Minibinder designs against a Parvularcula dihydroneopterin aldolase/epimerase domain-containing protein

A methionine at the end of a helix marks this site on the target, a dihydroneopterin aldolase/epimerase domain-containing protein from Parvularcula. Arginines flank it, and a proline-glycine loop follows. All structures here were modeled, and every effect on binding is a prediction drawn from them, not a measurement.

Target sequence: MIILPPLSQGTYAVFAEDLRLEMRLGVYPEERSPQPVRIDTVVIARRLGRGDGIEDVIDYNHLRDDALNLAEERHFGLQETFCETLIARLRMRPGVLGVIVETRKLTAFADIAAIGCHMERIDPDALAR

Starting binder, 63 residues: RTFSEFFDYFGGYNEEAKEILLEVSDYLNASKDFKAQKALYEAFENGDEEALEKFYEAYLEAQ

This is the structural model for those sequences.
């Protein structure tokens, strides 16, 4: 579970927890075939408008769809590169001030539950002073 | 060097292009020009190199 830093007034966070997919990820020959990966994502944003419609906030479907699309787009050698790329794409969505991404390889070692990467890129304006 | 050249240099997708896109996007976000920010993302999503180049040129002129 991703833990949020104290956020500035006028921001909010949406999240997609425990997205499970099969993807090509890693530098070893056996990783050329898809493996089970868990992705957790948090987006910190400001409102786009004051109404009560989807156009007034970030569409939370982006958290799932951008991750799935990126995973299908190419083979990433490093979890770090995947996280950085997903973060950049989500940060480009209107109103987004910060993104936190965690990935976990679930089957890399039989005796380790997961080998993962946590990355975040958060505009200082999103953080409490 | 044009924005199209950044996209083609490493087969259309590289760290340099990513940082430039984010730089332009952050500028639009700070300006609260959310319509332009959405249009930038759509141009990127569609591979519309001409539109991306226009966004970058406008950004550079605003600096």
């Amino acid at each position: 579970m991703i833990i949020l830093p104290p956020l500035s007034q006028g921001t909010y966070a949406v999240f997609a927890e425990d997205l499970r997919l099969e993807m090509r990820l890693g530098v070893y020959p056996e990783e050329r075939s898809p493996q089970p990966v868990r992705i957790d994502t948090v987006v910190i944003a400001r409102r786009l408008g004051r109404g009560d419609g989807i156009e007034d906030v970030i569409d939370y479907n982006h958290l799932r769809d951008d991750a799935l699309n990126l995973a299908e787009e190419r083979h990433f050698g490093l979890q770090e590169t995947f996280c950085e790329t997903l973060i950049a794409r989500l940060r480009m969505r209107p109103g987004v001030l910060g993104v936190i991404v965690e990935t976990r390889k679930l089957t890399a070692f039989a005796d380790i539950a997961a080998i993962g990467c946590h990355m975040e890129r958060i505009d200082p304006d999103a953080l409490a002073r | 060097r044009t924005f199209s050249e950044f996209f083609d240099y490493f087969g259309g997708y590289n760290e340099e292009a990513k940082e430039i896109l984010l730089e332009v996007s952050d500028y639009l976000n700070a300006s609260k020009d959310f319509k332009a920010q959405k249009a930038l993302y759509e141009a990127f999503e569609n591979g519309d190199e001409e539109a991306l180049e226009k966004f970058y040129e406008a950004y550079l002129e605003a600096q």

The starting binder, the first running best, met the site with its second and third helices. Its Leu21, Ser25, Leu40, Tyr41 and Phe44 surrounded that methionine, the target's Met92, while its Glu19, Asp26 and Glu45 formed salt bridges with the target's Arg121, Arg91 and Arg93, respectively.

Design 1. Glu15Met on the binder: predicted binding was down against the running best. Glu15, in the second helix, had sat near the like charge of the target's Glu84. Removing that repulsion might have been expected to help, but the methionine variant could not be placed reliably on the target, leaving no contacts to explain the result.

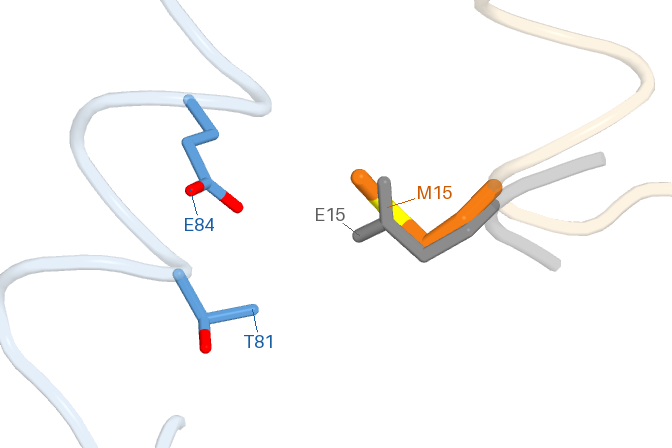
Glu15Met near target Thr81 and Glu84, with the old side chain gray, the new one orange and target residues blue, as in all the close-ups. Only one of the repeated predictions is pictured each time, with dashes for its possible hydrogen bonds; only those that persist from model to model count as bonds in the text.

Design 2. With Ser25Ile, predicted binding was diminished. Ser25, in the second helix, had touched the target's Met92 and hydrogen-bonded to its backbone. An isoleucine side chain cannot make that bond, which may be why no dependable model of the complex emerged.

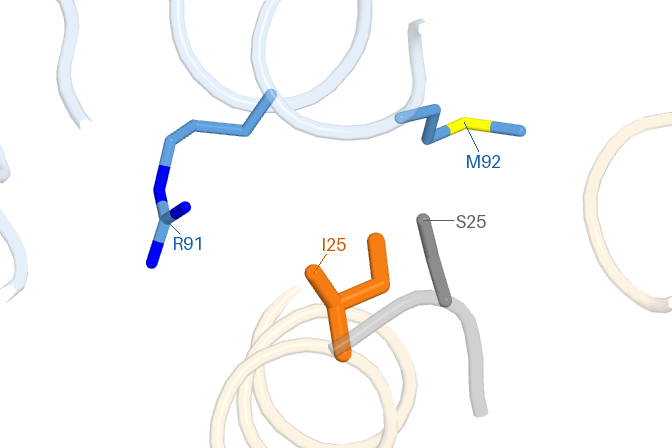
Ser25Ile beside target Arg91 and Met92.

Design 3. The Ser25Lys mutant was expected to bind far more avidly than the running best. Where serine had bonded to the backbone of the target's Met92, lysine reached that of Arg91, Arg93 and Val96, and lay against Arg91 and Met92. Carbonyl groups at the C-terminal end of a helix lack their usual partners, so a long side chain tipped with a positive charge plausibly capped them. The binder shifted, bringing its Leu22 onto target Met92 and its Asn29 onto target Leu97, while losing its contacts with target Arg121. Lys25 was carried forward.

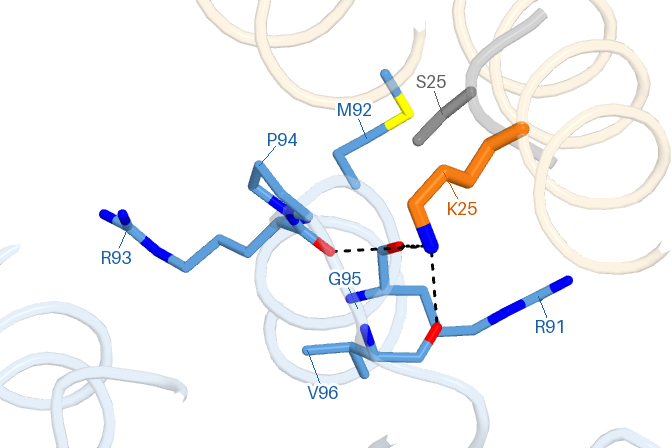
Ser25Lys with the target stretch from Arg91 to Val96.

Design 4. Predicted affinity for Leu21Met/Gln37Glu/Tyr41Phe was compromised. Met21 kept the leucine's contact with target Met92. In the third helix, Glu37 retained the glutamine's contacts with target Pro94 and Gly95 and added a salt bridge to Arg46, while Phe41 gave up the tyrosine's hydrogen bond to target Arg93. The binder moved, and its Lys25 and Asn29 lost bonds to the backbone of target Arg93 and Val96, respectively. These losses may have outweighed the new salt bridge, but no single substitution could be blamed.

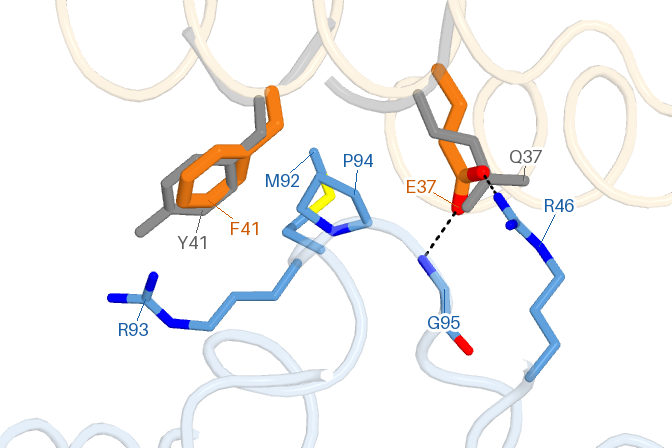
Tyr41Phe and Gln37Glu with target Arg46 and Met92 through Gly95.

Design 5. Phe34Trp lowered predicted binding relative to the running best. Phe34, in the third helix, had rested against the target's Arg46 and Leu48; tryptophan touched only Leu48. The larger ring may have been awkward beside this loop, although the contacts alone did not establish a cause.

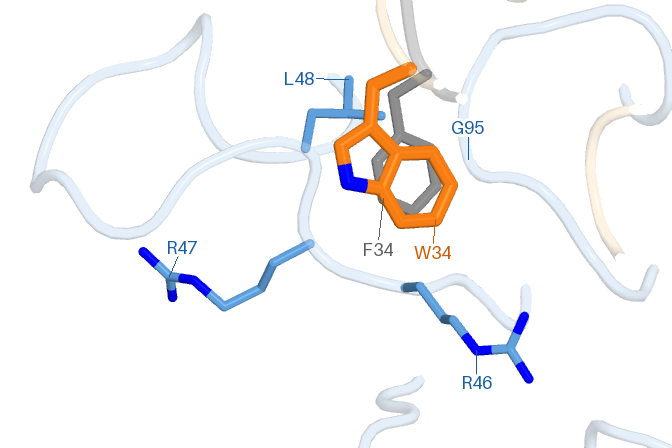
Phe34Trp near target Arg46, Arg47, Leu48 and Gly95.

Design 6. In the Asn29Tyr mutant, predicted binding was sharply diminished. Asn29, late in the second helix, had hydrogen-bonded through its own backbone to target Arg46, bonded to the backbone of target Val96 and touched Leu97. With tyrosine, the binder found no trustworthy position. A compact amide probably fitted against the target's main chain in a way that a bulky ring could not.

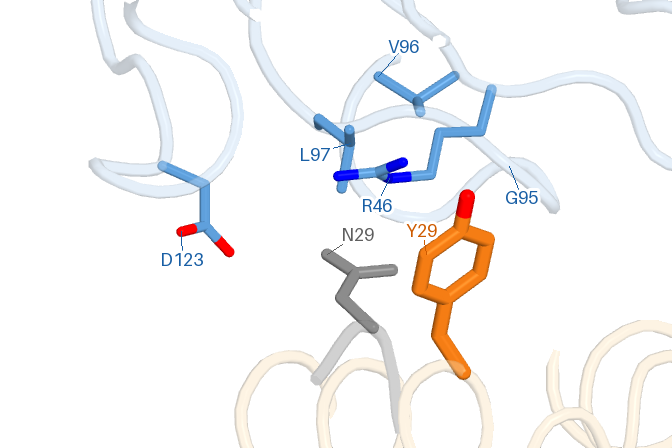
Asn29Tyr among target Arg46, Gly95, Val96, Leu97 and Asp123.

Design 7. The Leu22Glu mutant was expected to bind far less avidly than the running best. Leu22, in the second helix, had covered the target's Ala88, Arg91 and Met92. Glutamate left that patch for a salt bridge with target Arg121, and the binder's Lys25 no longer leaned against target Arg91. An ion pair at the edge was apparently poor compensation for nonpolar contact near the center.

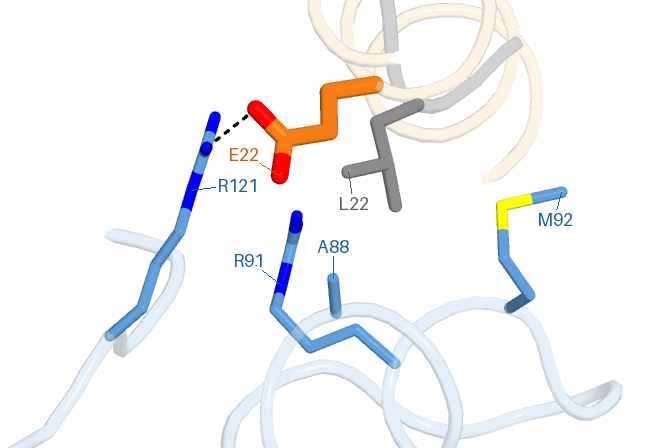
Leu22Glu with target Ala88, Arg91, Met92 and Arg121.

Design 8. Predicted affinity for Lys38Phe was essentially unaltered. Lys38, in the third helix, had only grazed the target's Pro94, whereas phenylalanine lay against both Pro94 and Leu48. Elsewhere, the binder's Glu19 and Leu22 regained target Arg121, but Leu22 lost target Arg91 and Met92, and the binder's Phe34 lost target Arg46. Gains and losses may have canceled, and Lys38 was kept.

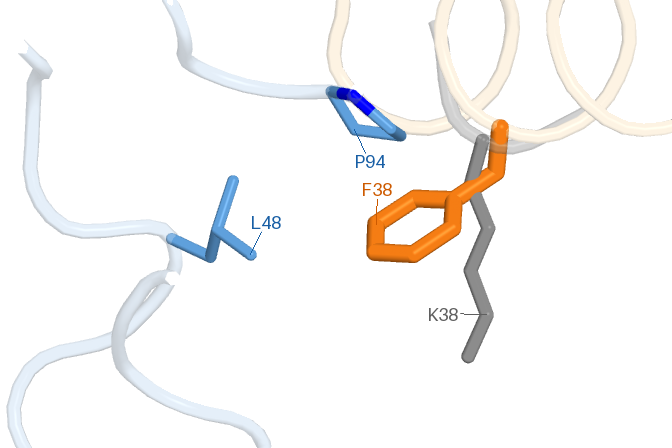
Lys38Phe beside target Leu48 and Pro94.

Design 9. Leu40Trp on the binder sent predicted binding far below that of the running best. Leu40, in the third helix, had formed part of the hydrophobic lining around target Met92. The variant gave no credible complex, suggesting that the indole crowded either the methionine or the binder's own helices.

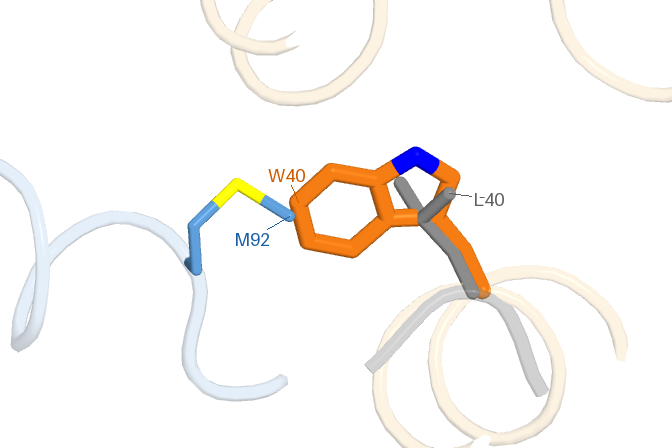
Leu40Trp beside target Met92, with the variant laid onto the earlier design's pose.

Design 10. With Lys25Met/Lys32Gly/Phe44Trp, predicted binding was greatly diminished. Lys25 had bonded to the target's backbone, Lys32 in the binder's loop had touched target Arg46 despite their like charges, and Phe44 in the third helix had contacted target Met92. The modeled placement was too uncertain to yield new contacts. Methionine has roughly lysine's reach without its charged tip, making it a reasonable suspect, but this design did not separate the substitutions.

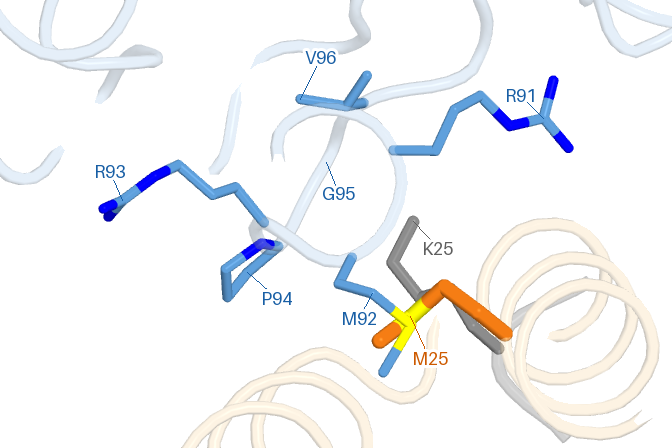
Lys25Met with the target stretch from Arg91 to Val96.

Design 11. The Lys25Phe/Lys32Arg/Gln37Lys mutant was expected to bind much less avidly than the running best. Again, no reliable arrangement emerged. Phenylalanine could not supply Lys25's hydrogen bonds, Arg32 kept a positive charge near target Arg46, and Lys37 added another in place of the glutamine that had bonded to the backbone of target Gly95. Any of these could have contributed, though the loss of Lys25 was shared with the previous design.

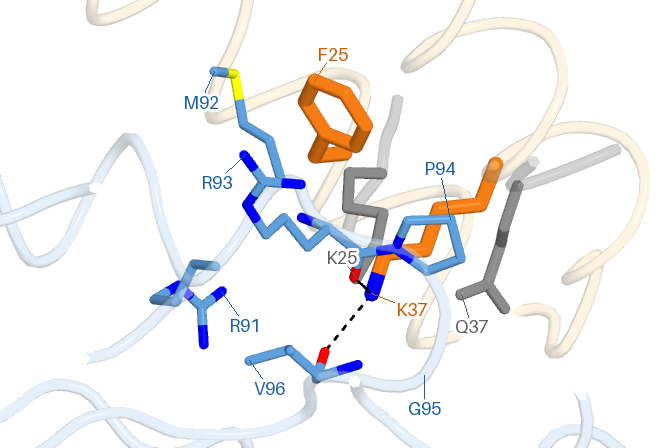
Lys25Phe and Gln37Lys with target Arg91 through Val96.

Design 12. Predicted affinity for Phe34Val was improved. Valine kept the contact with target Leu48 and dropped the one with Arg46, just as tryptophan had, so that change could not explain their opposite outcomes. More likely, the smaller side chain left the binder room to settle. It did shift: its Glu19 and Leu22 regained target Arg121, Leu22 left target Met92, and its Glu15 came near target Glu84 again. Val34 joined Lys25 in the running best.

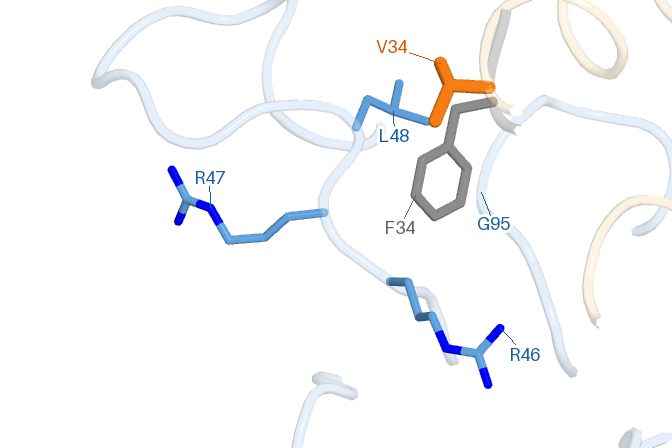
Phe34Val near target Arg46, Arg47, Leu48 and Gly95.

Design 13. Lys18Ile left predicted binding about level with the running best. Lys18, in the second helix, had lain against target Ala88, which isoleucine only brushed, while the binder's Leu22 recovered target Met92. The position seemed not to need a positive charge, but isoleucine alone offered no clear advantage and was not adopted.

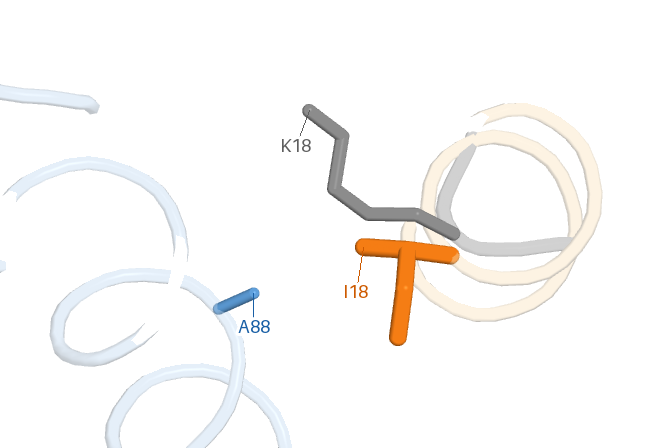
Lys18Ile beside target Ala88.

Design 14. In the Tyr13Gln/Glu15Leu/Lys18Ile mutant, predicted binding was enhanced. Binder position 13, in a loop, had no lasting contact with the target before or after. Leu15 rested against target Glu84, replacing a repulsion, and Ile18 reached target Met92 as well as Ala88. The binder shifted, with its Leu22 returning to target Met92 and its contacts with target Arg121 disappearing. A more continuous nonpolar face along the target helix may have helped. However, Ile18 alone had been neutral and Glu15Met had been unfavorable in the starting binder, so neither isoleucine nor charge removal could simply take the credit. All three substitutions were carried forward.

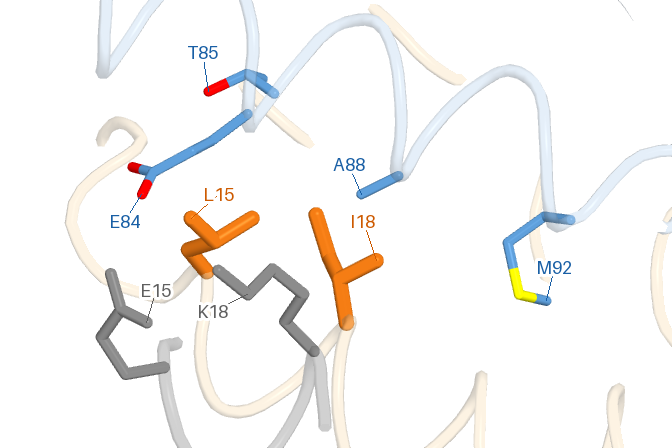
Lys18Ile and Glu15Leu along target Glu84, Thr85, Ala88 and Met92.

Design 15. The Leu22Phe mutant was expected to bind less avidly than the running best. The ring kept leucine's contacts with target Ala88, Arg91 and Met92 and extended to Arg121. The binder's Glu19, Asp26 and Phe44 also picked up target Arg121, Asp123 and Arg89, respectively, but its Ile18 lost target Ala88. Despite the broader contact, the extra bulk may have disturbed the fit between the helices.

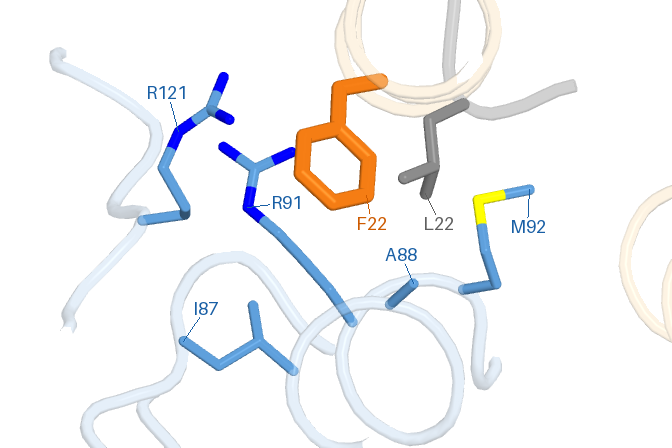
Leu22Phe with target Ile87, Ala88, Arg91, Met92 and Arg121.

Design 16. Predicted affinity for Phe44Trp was about unaltered. Tryptophan preserved the phenylalanine's contact with target Met92 and added one with Arg89. Its tolerance here suggested that the fault in design 10 lay with the other substitutions, although the binder had changed since then. Phe44 was retained.

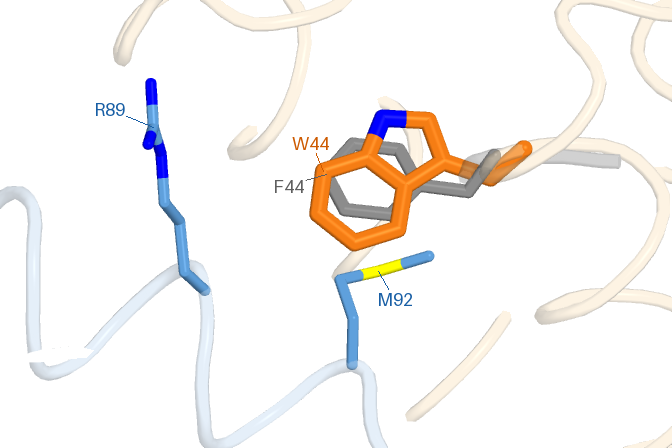
Phe44Trp beside target Arg89 and Met92.

Design 17. Phe3Tyr on the binder: predicted binding was flat against the running best. Neither residue at this first-helix position made sustained contact with the target, so the added hydroxyl presumably had nothing there to engage. The substitution was not kept.

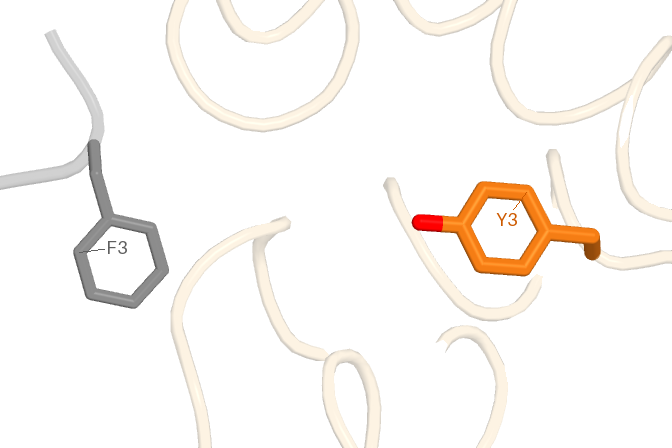
Phe3Tyr, with the old binder laid onto the new pose and no target residue close enough to draw.

Design 18. With Phe7Tyr, predicted binding was preserved. This first-helix position also stayed clear of the target with either side chain. The binder's Ile18 gained a contact with target Arg89, to no evident benefit, and the running best stood.

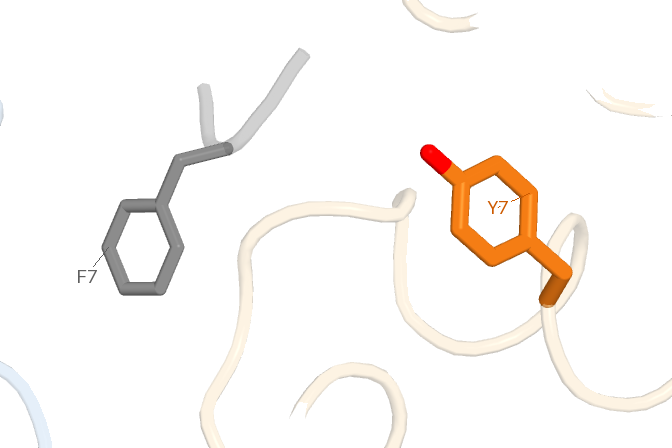
Phe7Tyr, with the old binder laid onto the new pose and no target residue near enough to show.

The best overall was design 14, carrying Tyr13Gln/Glu15Leu/Lys18Ile/Ser25Lys/Phe34Val relative to the start. Its interface was modeled with confidence, and it was predicted to bind far better than the starting binder.

Final binder: RTFSEFFDYFGGQNLEAIEILLEVKDYLNASKDVKAQKALYEAFENGDEEALEKFYEAYLEAQ

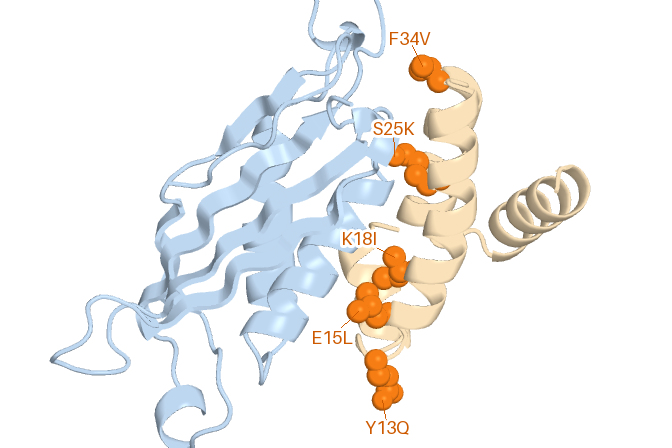
The whole final complex, with the target pale blue, the binder pale orange and the side chains that differ from the start as orange spheres.

The predictions favored a binder that enclosed the target's Met92 and satisfied the backbone around it. Binder Ile18, Leu21, Leu22, Leu40, Tyr41 and Phe44 formed the enclosure, with leucine preferred at 22 and 40 and either phenylalanine or tryptophan accepted at 44. Lysine at binder position 25, bonding to the backbone of target Arg91, Arg93 and Val96, gave the largest gain from a single substitution. Compact polar Asn29 and Gln37 continued that bonding to target Val96 and Gly95, and the binder's Tyr41 and Asp26 engaged target Arg93 and Arg91. At the edges, the models preferred a small nonpolar residue at 34 against target Leu48, and Leu15 with Ile18 along the target helix, though that pair helped only as a set with Gln13.

The predictions argued against nonpolar residues at binder position 25, a negative charge at 22, and larger aromatic rings at 22, 29, 34 or 40. They also gave little reason to pursue salt bridges with target Arg121 or Arg46 at the expense of the methionine enclosure and the backbone hydrogen bonds.